A Worked Example: Changing a Nanobody Against Stringent Starvation Protein A

The target was stringent starvation protein A from the bacterium Profftella, a protein with a glutathione S-transferase-like fold; the chain used may be only one domain of it. The binder was a nanobody of 116 residues. Every verdict on binding below was inferred from predicted structures, and nothing was measured.

Target sequence: MMVLYSGTTCPFSQRCRLVLFEKGMDFEIRDIDLFNKPDNIFRMNPYGQVPILVERDLILYESNIINEYIDERFPYPQLMSSDPLMRARARLMLLNFEKEIFIHLYMLENERNKTSIKGYKRAREEIRDRLITLAPLFLKNKYMLGDEFSMLDVVIAPLLWRLDYYGINLSKSASPLIKYAERIFSRPSYMESLTPAEKIMRK

Starting nanobody sequence: QVQLQESGGGLVQAGGSLRLSCAASGNIFSKDAMGWYRQAPGKEREFVAGIEDGVTEFADSVKGRFTISRDNAKNTVYLQMNSLKPEDTAVYYCAALINVNLLSYWGQGTQVTVSS

Predicted starting complex, target first:
């Protein structure tokens, strides 16, 4: 039995919930209050962060590490290519998204109750500017890597869901990106991956 | 590494035309996405027009007035802006998204001012 320790509103935890629902797995979610974490979280992950996956003797943390393990262990539907060249390219794309987009998302999540108005505003602007460059990609592609839903879509979807919640405004001219987001959100697994608190983050 | 340089901005009367150029240096290929974005005073930066592998897209506010083209030999993207309106006044930015690694790059911007 897999157990996912998952933050109620954590976008990185939602990545893992989404993969588990896409795989149709039987798993247990243990919901974690991000503002009052139990002591066992720190024993499993010394950095005190969720998500955490536990399966028998295995304890994993870091959402992308967790999700790659799940995809390798349960290959249907496949979210990362089995071809070594395509897999390496996808890993590089995931790394670049972490460095260019999700570092700023981490800032937004850690500083939500802080008074650093400049830092928060800059993080929103950086995310917006990166997201709007993706719009032309979806003139020809259904998903990030083509016609098939993949790990690239998994990592970005929780952010796209939360844009209003973070005060990130995309103009109507970003229509291809908005339509792409709606395609992801229409997946049954995506809706199942949302907690009640997350469902109200998008209007 | 990719560097983008916009040119062709300026002052023009309503109803006039301008042609913006975005010269790219570095490794950009025809399958990489390139586009134009703009930011008016006090507003968020918004998508204007994009081109990827010959396929184009436009914001609703500029459809029928603007066109985008790409010269792969010169590694340059053009935005032809016709029937300009005062609400088209903005700093116009070129951006590229590299298909194989999903890194994006921005130019420094060029000012377009449309007087009534």
């Amino acid at each position: 039995m897999m157990v996912l320790y998952s933050g109620t509103t954590c976008p990185f935890s939602q990545r893992c919930r989404l993969v588990l629902f896409e795989k149709g797995m039987d798993f247990e979610i243990r919901d974690i209050d991000l503002f009052n974490k139990p002591d066992n979280i720190f024993r499993m992950n010394p950095y005190g962060q969720v998500p955490i996956l536990v399966e028998r003797d295995l304890i994993l943390y870091e959402s992308n590490i967790i999700n790659e393990y799940i995809d390798e262990r349960f290959p249907y539907p496949q979210l990362m290519s089995s071809d070594p060249l395509m897999r390496a390219r996808a890993r590089l794309m995931l790394l670049n998204f972490e460095k260019e987009i999700f570092i700023h998302l981490y800032m937004l999540e850690n500083e939500r109750n802080k008074t650093s108005i400049k830092g928060y505003k800059r993080a929103r602007e950086e995310i917006r500017d990166r997201l709007i460059t993706l719009a032309p990609l979806f003139l020809k592609n259904k998903y990030m890597l083509g016609d098939e839903f993949s790990m690239l879509d998994v990592v970005i979807a929780p952010l796209l869901w939360r844009l209003d919640y973070y005060g990130i405004n995309l103009s109507k001219s970003a229509s291809p990106l908005i339509k792409y987001a709606e395609r992801i959100f229409s997946r049954p697994s995506y809706m199942e991956s949302l907690t009640p608190a997350e469902k109200i983050m998008r209007k | 590494q990719v560097q983008l340089q916009e040119s062709g901005g300026g002052l023009v009367q309503a109803g006039g035309s301008l042609r913006l150029s975005c010269a790219a240096s570095g490794n950009i290929f025809s399958k990489d996405a390139m586009g134009w974005y703009r930011q008016a005073p006090g507003k968020e930066r918004e998508f204007v027009a994009g081109i990827e592998d010959g396929v184009t897209e436009f914001a609703d506010s500029v459809k029928g007035r603007f066109t985008i083209s790409r010269d792969n030999a010169k590694n340059t993207v053009y935005l032809q802006m016709n029937s300009l309106k005062p609400e088209d006044t903005a700093v116009y930015y070129c951006a590229a998204l590299i298909n194989v690694n999903l890194l994006s790059y921005w130019g420094q911007g060029t000012q377009v001012t449309v007087s009534s």

Both chains are numbered sequentially, so nanobody positions do not follow an antibody numbering scheme. The modelled site on the target joined a helical stretch around Met93, Asn96, Phe97 and Glu100 to a second stretch from Arg128 to Lys140, with Met144 and Ser173 at the edges. It was largely nonpolar, with charges at Arg128, Asp129 and Lys140. The binder's third loop (CDR3) lay across the nonpolar part, its second loop (CDR2) lay near Leu139 and Lys140, and its framework residues Tyr37, Glu44, Arg45 and Trp106 met the stretch from Arg128 to Thr133. The starting design served as the first reference.

Round 1 combined Asp53Asn, Glu57Arg and Ser104Asn. In the binder, Asp53 formed a salt bridge with target Lys140, Glu57 packed against Leu139, and Ser104 packed against Thr133. Relative to the reference, the three substitutions together made the protein a far poorer predicted binder, and the reference stayed. The model no longer placed the binder reliably, so no new contacts can be described. Asparagine has no charge to pair with Lys140, which may have contributed, but the three were not separated.

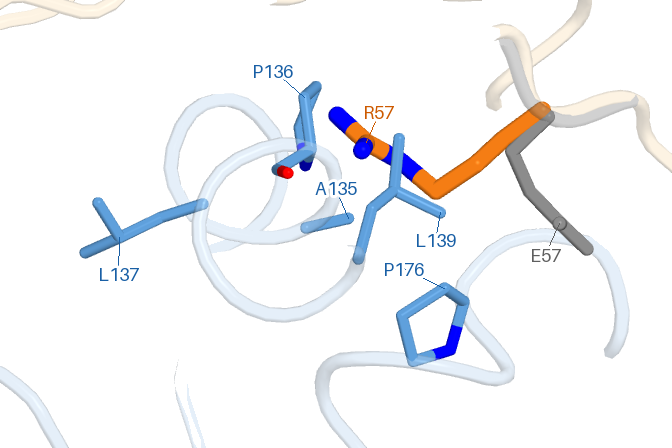
Glu57Arg, with the old side chain in gray, the new one in orange and target residues including Leu137 and Leu139 in blue. Dashes in these pictures mark polar contacts in a single prediction; some don't hold up in repeat predictions, and the text doesn't count them.

Round 2 paired Glu57Ala in CDR2 with Asn101Thr in CDR3. Glu57 packed against Leu139, and the backbone of Asn101 hydrogen-bonded to Asn96. What this variant did to predicted binding, relative to the reference, was improve it, and it became the new reference. Ala57 still met Leu139, and Thr101 kept its backbone hydrogen bond. Elsewhere, Phe47 gained contact with Pro136 and Leu102 with Leu152. A small nonpolar residue may suit Leu139 better than a charged one, though the pair was not split.

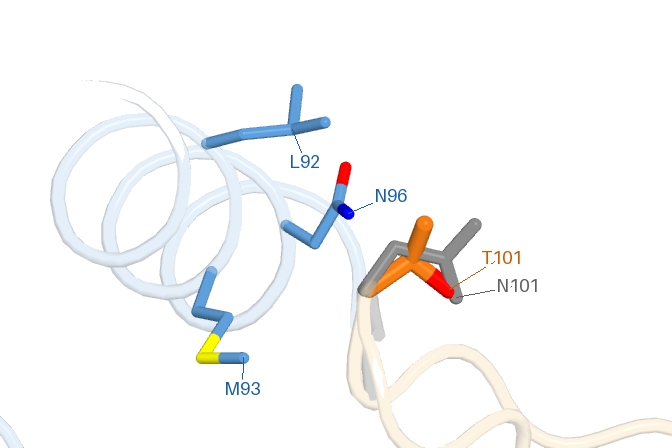
Asn101Thr beside target residues Leu92, Met93 and Asn96.

Round 3 tested Gly50Ile alone. Gly50, in CDR2, only brushed Pro136 and Leu139. With Gly50Ile in place, the binder was predicted to underperform the reference, which was kept. Ile50 packed against Pro136, and new hydrogen bonds joined Arg45 to Ser171 and Ser104 to Thr133, but Ala33 lost Pro136, Tyr37 lost Thr133 and Glu44 lost its packing on Arg128. The larger side chain probably shifted its neighbors.

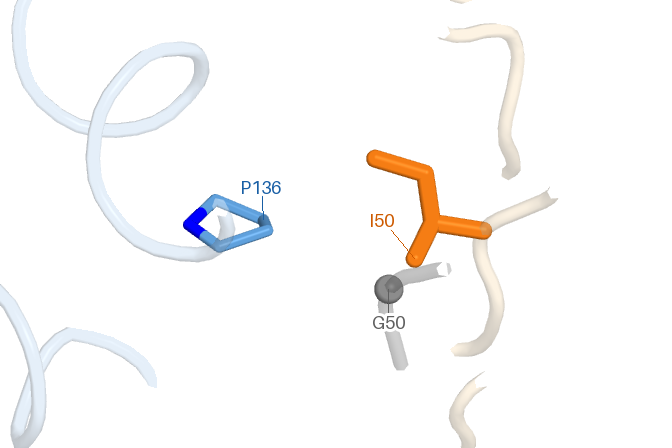
Gly50Ile beside target residue Pro136.

Round 4 combined Leu102Pro and Leu103Tyr in CDR3. Leu102 sat against Met93, Phe97 and Leu152, while Leu103 lay on Asn96 and Glu100. Swapped into the reference, the pair was predicted to impair binding severely, and the reference stood. No dependable placement remained from which to read contacts. Proline restricts the backbone and may have disturbed the loop, but Tyr103 could equally have been at fault.

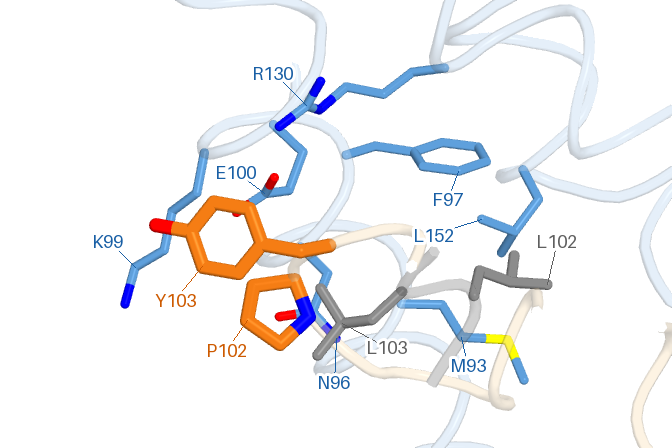
Leu102Pro and Leu103Tyr modelled on the earlier pose, near target residues Met93, Asn96, Phe97 and Glu100.

Round 5 tested Leu97Arg. Leu97, in CDR3, packed against Leu134 and Leu137. Applied to the reference, the substitution was predicted to disfavor binding, and it was not carried forward. The Arg97 side chain hydrogen-bonded to the backbone of Thr133 and kept Leu134 but lost Leu137. Contacts from Ala33 to Pro136 and Glu52 to Leu137 also vanished, as did the Asp53–Lys140 salt bridge. A charged side chain is likely a poor match for two leucines.

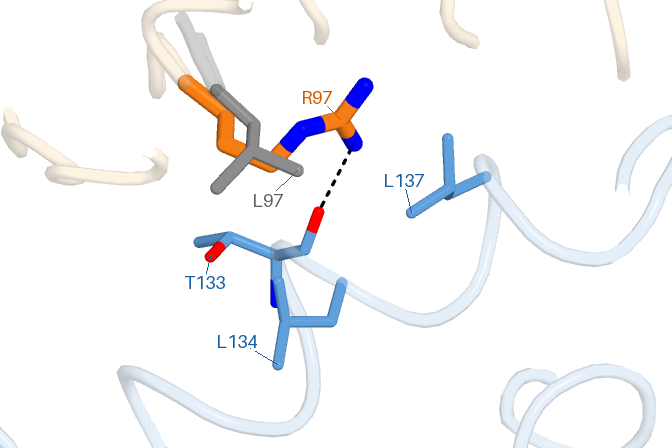
Leu97Arg beside target residues Thr133, Leu134 and Leu137.

Round 6 tested Leu102Ile, at the position that touched Met93, Phe97 and Leu152. Relative to the reference, this variant was a poorer predicted binder, so the reference was unchanged. Ile102 kept Met93 and Phe97 but met Met144 instead of Leu152. Both side chains are nonpolar and similar in size, so shape seems a likelier cause than polarity.

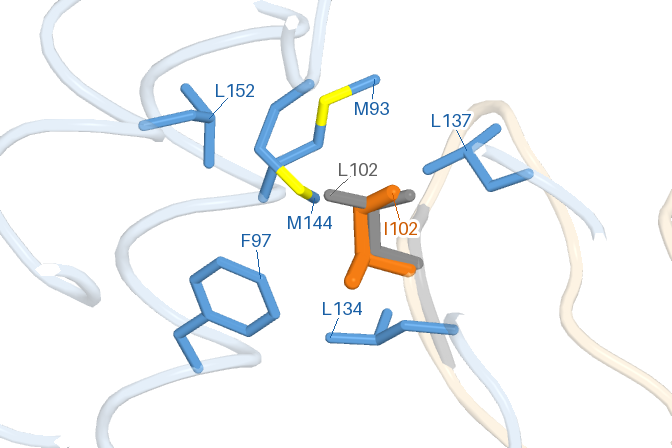
Leu102Ile among target residues Met93, Phe97, Met144 and Leu152.

Round 7 combined Ala95Asp and Thr101Val in CDR3. Ala95 made only slight contact with Thr133, and the backbone of Thr101 hydrogen-bonded to Asn96. What this variant did to predicted binding, relative to the reference, was reduce it greatly, and it was dropped. The binder's position became too uncertain to interpret. The new charge at Asp95 is one suspect, but the pair leaves the matter open.

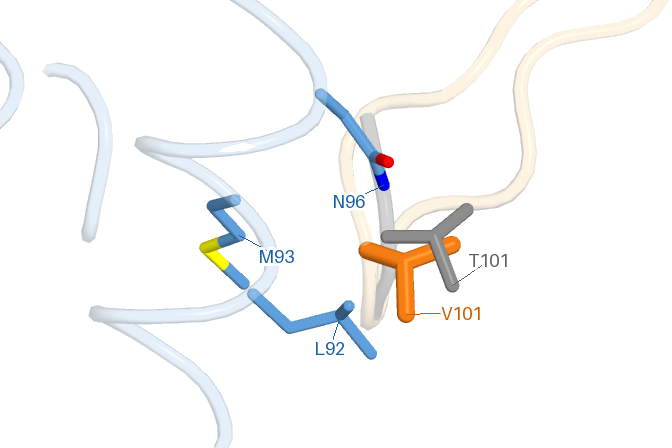
Thr101Val beside target residues Leu92, Met93 and Asn96.

Round 8 returned to position 97 with Leu97Phe, again replacing the side chain that rested on Leu134 and Leu137. With phenylalanine in place, the binder was predicted to fall far short of the reference, which was retained. The model gave no trustworthy arrangement of the new ring. Phenylalanine is nonpolar, so its greater bulk is the likelier problem.

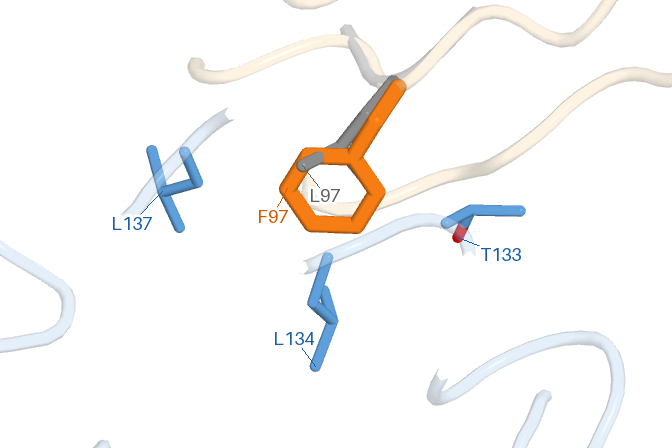
Leu97Phe beside target residues Thr133, Leu134 and Leu137.

Round 9 combined Ala33Val, Ala57Asp and Ser104Ala. These positions packed against Pro136, Leu139 and Thr133 respectively. Swapped into the reference, the trio was not predicted to alter binding appreciably, and the reference stayed. All three new residues kept those contacts, and Ala104 added Arg130. The backbone of Leu102 gained a hydrogen bond to Arg130, while Glu52 lost Leu137, Val55 lost Leu139 and Trp106 lost Ile132. These gains and losses may have offset one another.

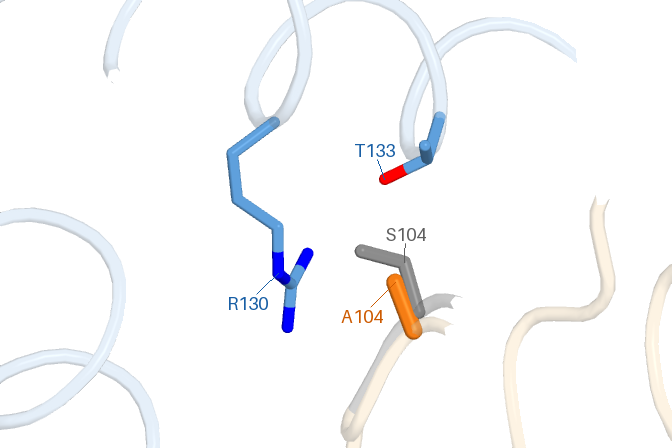
Ser104Ala beside target residues Arg130 and Thr133.

Round 10 tested Lys31Ile in the first loop (CDR1), where Lys31 had no steady contact with the target. Applied to the reference, the substitution was predicted to favor binding, and it was carried forward. Ile31 made no steady contact either. Elsewhere, Ser104 gained a hydrogen bond to Thr133 and Tyr37 lost its packing there. The contacts do not clearly explain the gain.

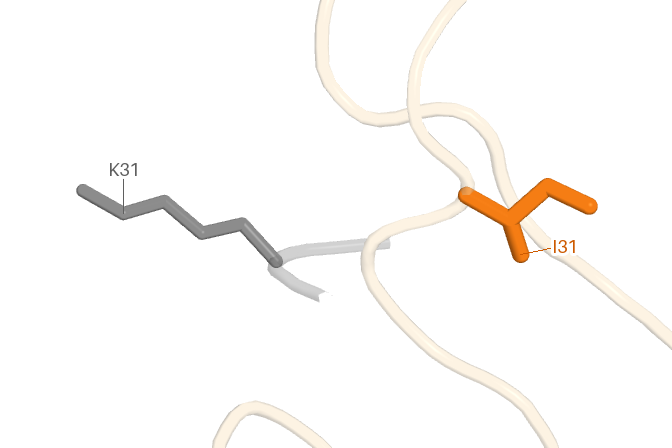
Lys31Ile, with the old binder laid onto the new pose and no target residue close enough to draw.

Round 11 combined Glu52Ile in CDR2 with Leu102Met in CDR3. Glu52 packed against Leu137 and Lys140; Leu102 met Met93, Phe97 and Leu152. Relative to the reference, the pair made a better predicted binder and became the new reference. Ile52 kept both contacts and added Leu139. Met102 kept Met93 and Phe97, exchanging Leu152 for Leu137 and Met144. Nonpolar isoleucine probably suits the leucines better than charged glutamate, though neither substitution was isolated.

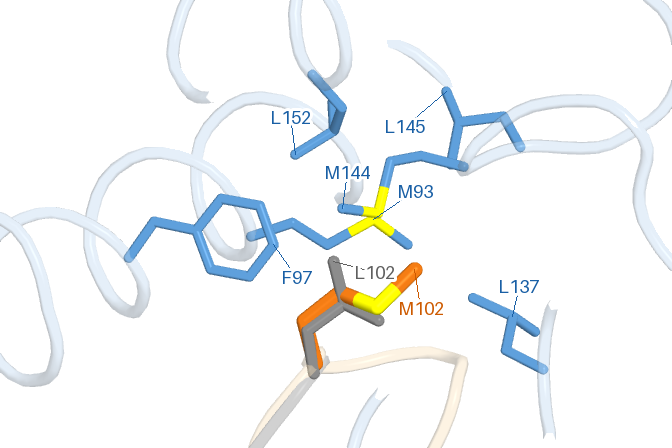
Leu102Met among target residues Met93, Phe97, Leu137 and Met144.

Round 12 combined Ile52Val and Ser104Ile. Ile52 packed against Leu137, Leu139 and Lys140. Ser104 packed on Thr133 and hydrogen-bonded to it, and its backbone hydrogen-bonded to Arg130. What this variant did to predicted binding, relative to the reference, was reduce it sharply, so it was set aside. Val52 touched Pro136 and Lys140 but neither leucine; Ile104 packed on Arg130 and Thr133 without the hydrogen bonds. Asp32 gained a salt bridge with Lys140 and Tyr37 regained Thr133, while Met102 lost Met144 and Trp106 lost Ile132. Valine's smaller side chain may explain the lost leucine contacts, but the substitutions came together.

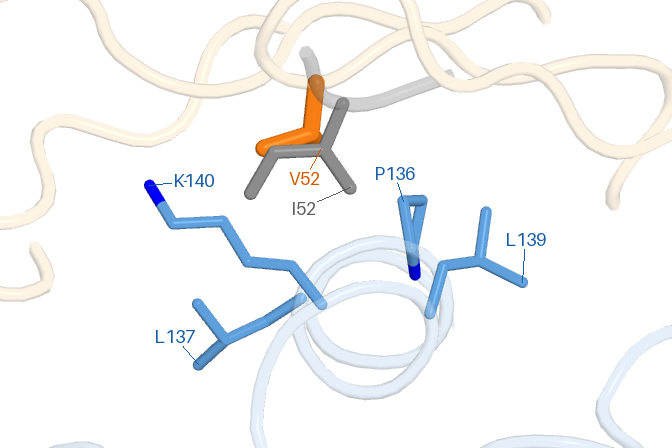
Ile52Val beside target residues Pro136, Leu137, Leu139 and Lys140.

Round 13 combined Ala57His, Ala59Tyr and Ser104Gln. Ala57 packed against Leu139, Ala59 had no steady contact, and Ser104 held the Arg130 and Thr133 contacts just described. With all three in place, the binder was predicted to underperform the reference, which remained. His57 met Leu139 and Pro176 and hydrogen-bonded to Ser175; Tyr59 packed on Ser173; and the Gln104 side chain hydrogen-bonded to Thr133 and the backbone of Arg130. Only Leu103's contact with Glu100 was lost. The contact list does not explain the decline, though added bulk may have carried a cost.

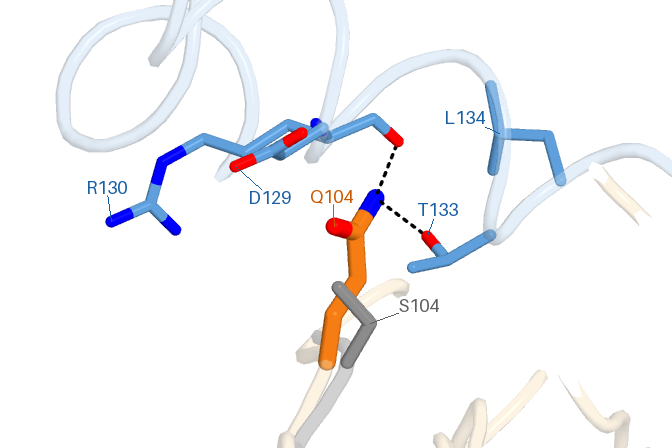
Ser104Gln beside target residues Asp129, Arg130 and Thr133.

Round 14 combined Ala33Ile, Val100Asp and Met102Tyr. Ala33 grazed Pro136 and Leu137, Val100 grazed Arg89 and Met93, and Met102 packed among Met93, Phe97, Leu137 and Met144. Swapped into the reference, the trio was predicted to leave binding about the same, and the reference was kept. Ile33 packed more fully on its two neighbors, Asp100 still made only slight contact, and Tyr102 kept its four contacts while its side chain hydrogen-bonded to the backbone of Met144. Tyrosine's aromatic ring seems compatible with this nonpolar pocket, but its own effect is unknown.

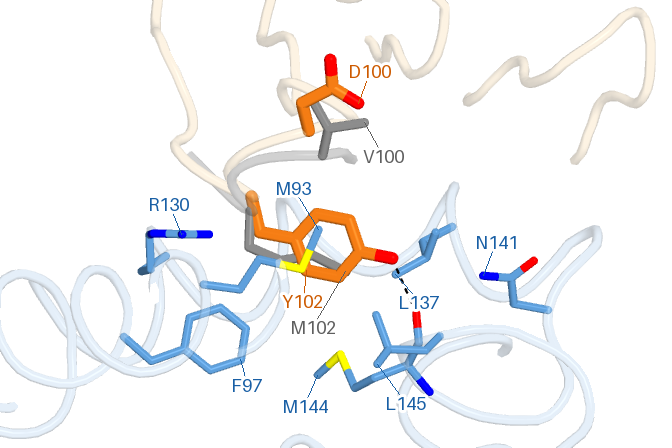
Met102Tyr and Val100Asp near target residues Met93, Phe97, Leu137 and Met144.

Round 15 combined Val55Leu, Asn99Thr and Val100Leu. Val55 packed against Leu139, Asn99 grazed Met93, Leu137 and Met144, and Val100 grazed Arg89 and Met93. Applied to the reference, the trio was predicted to favor binding, and it became the new reference. Leu55 met both Leu139 and Lys140, Leu100 packed on Arg89, and Thr99 still only grazed Met93 and Leu137. The larger leucine side chains may have filled space better, although the share of each substitution is unknown.

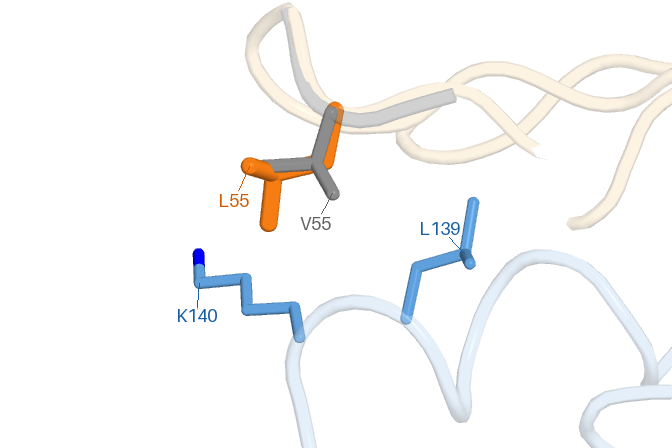
Val55Leu beside target residues Leu139 and Lys140.

The variant from round 15 was the best overall, and it was predicted to bind far better than the starting design.

Final nanobody sequence: QVQLQESGGGLVQAGGSLRLSCAASGNIFSIDAMGWYRQAPGKEREFVAGIIDGLTAFADSVKGRFTISRDNAKNTVYLQMNSLKPEDTAVYYCAALITLTMLSYWGQGTQVTVSS

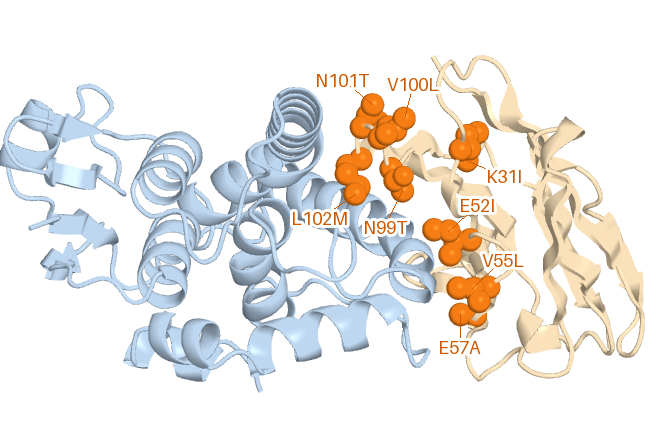
The whole final complex, with the target in pale blue, the binder in pale orange and the side chains that differ from the start as orange spheres.

Taken together, the predictions favor a nonpolar CDR3 fitted closely to the target. Position 97 gives the clearest lesson: leucine suits Leu134 and Leu137, while arginine and phenylalanine each did worse alone. Position 102 wants a nonpolar side chain among Met93, Phe97 and Met144; leucine served, methionine came in with an improvement, tyrosine was tolerated in company, and isoleucine alone was worse. In CDR2, the predictions favor isoleucine at 52 and leucine at 55 against Leu139 and Lys140, a small residue at 57, and glycine at 50. Asp53 is worth keeping for its salt bridge with Lys140, and Ser104 for its hydrogen bonds near Arg130 and Thr133, though neither was tested alone. Thr101 contributes through its backbone, and isoleucine at 31 helped for reasons the contacts do not show. The framework contacts of Tyr37, Glu44, Arg45 and Trp106 recur in the final model but were never varied. What to avoid is charge or extra bulk at 97, added bulk at 50 and, more tentatively, proline at 102 and a charge at 95.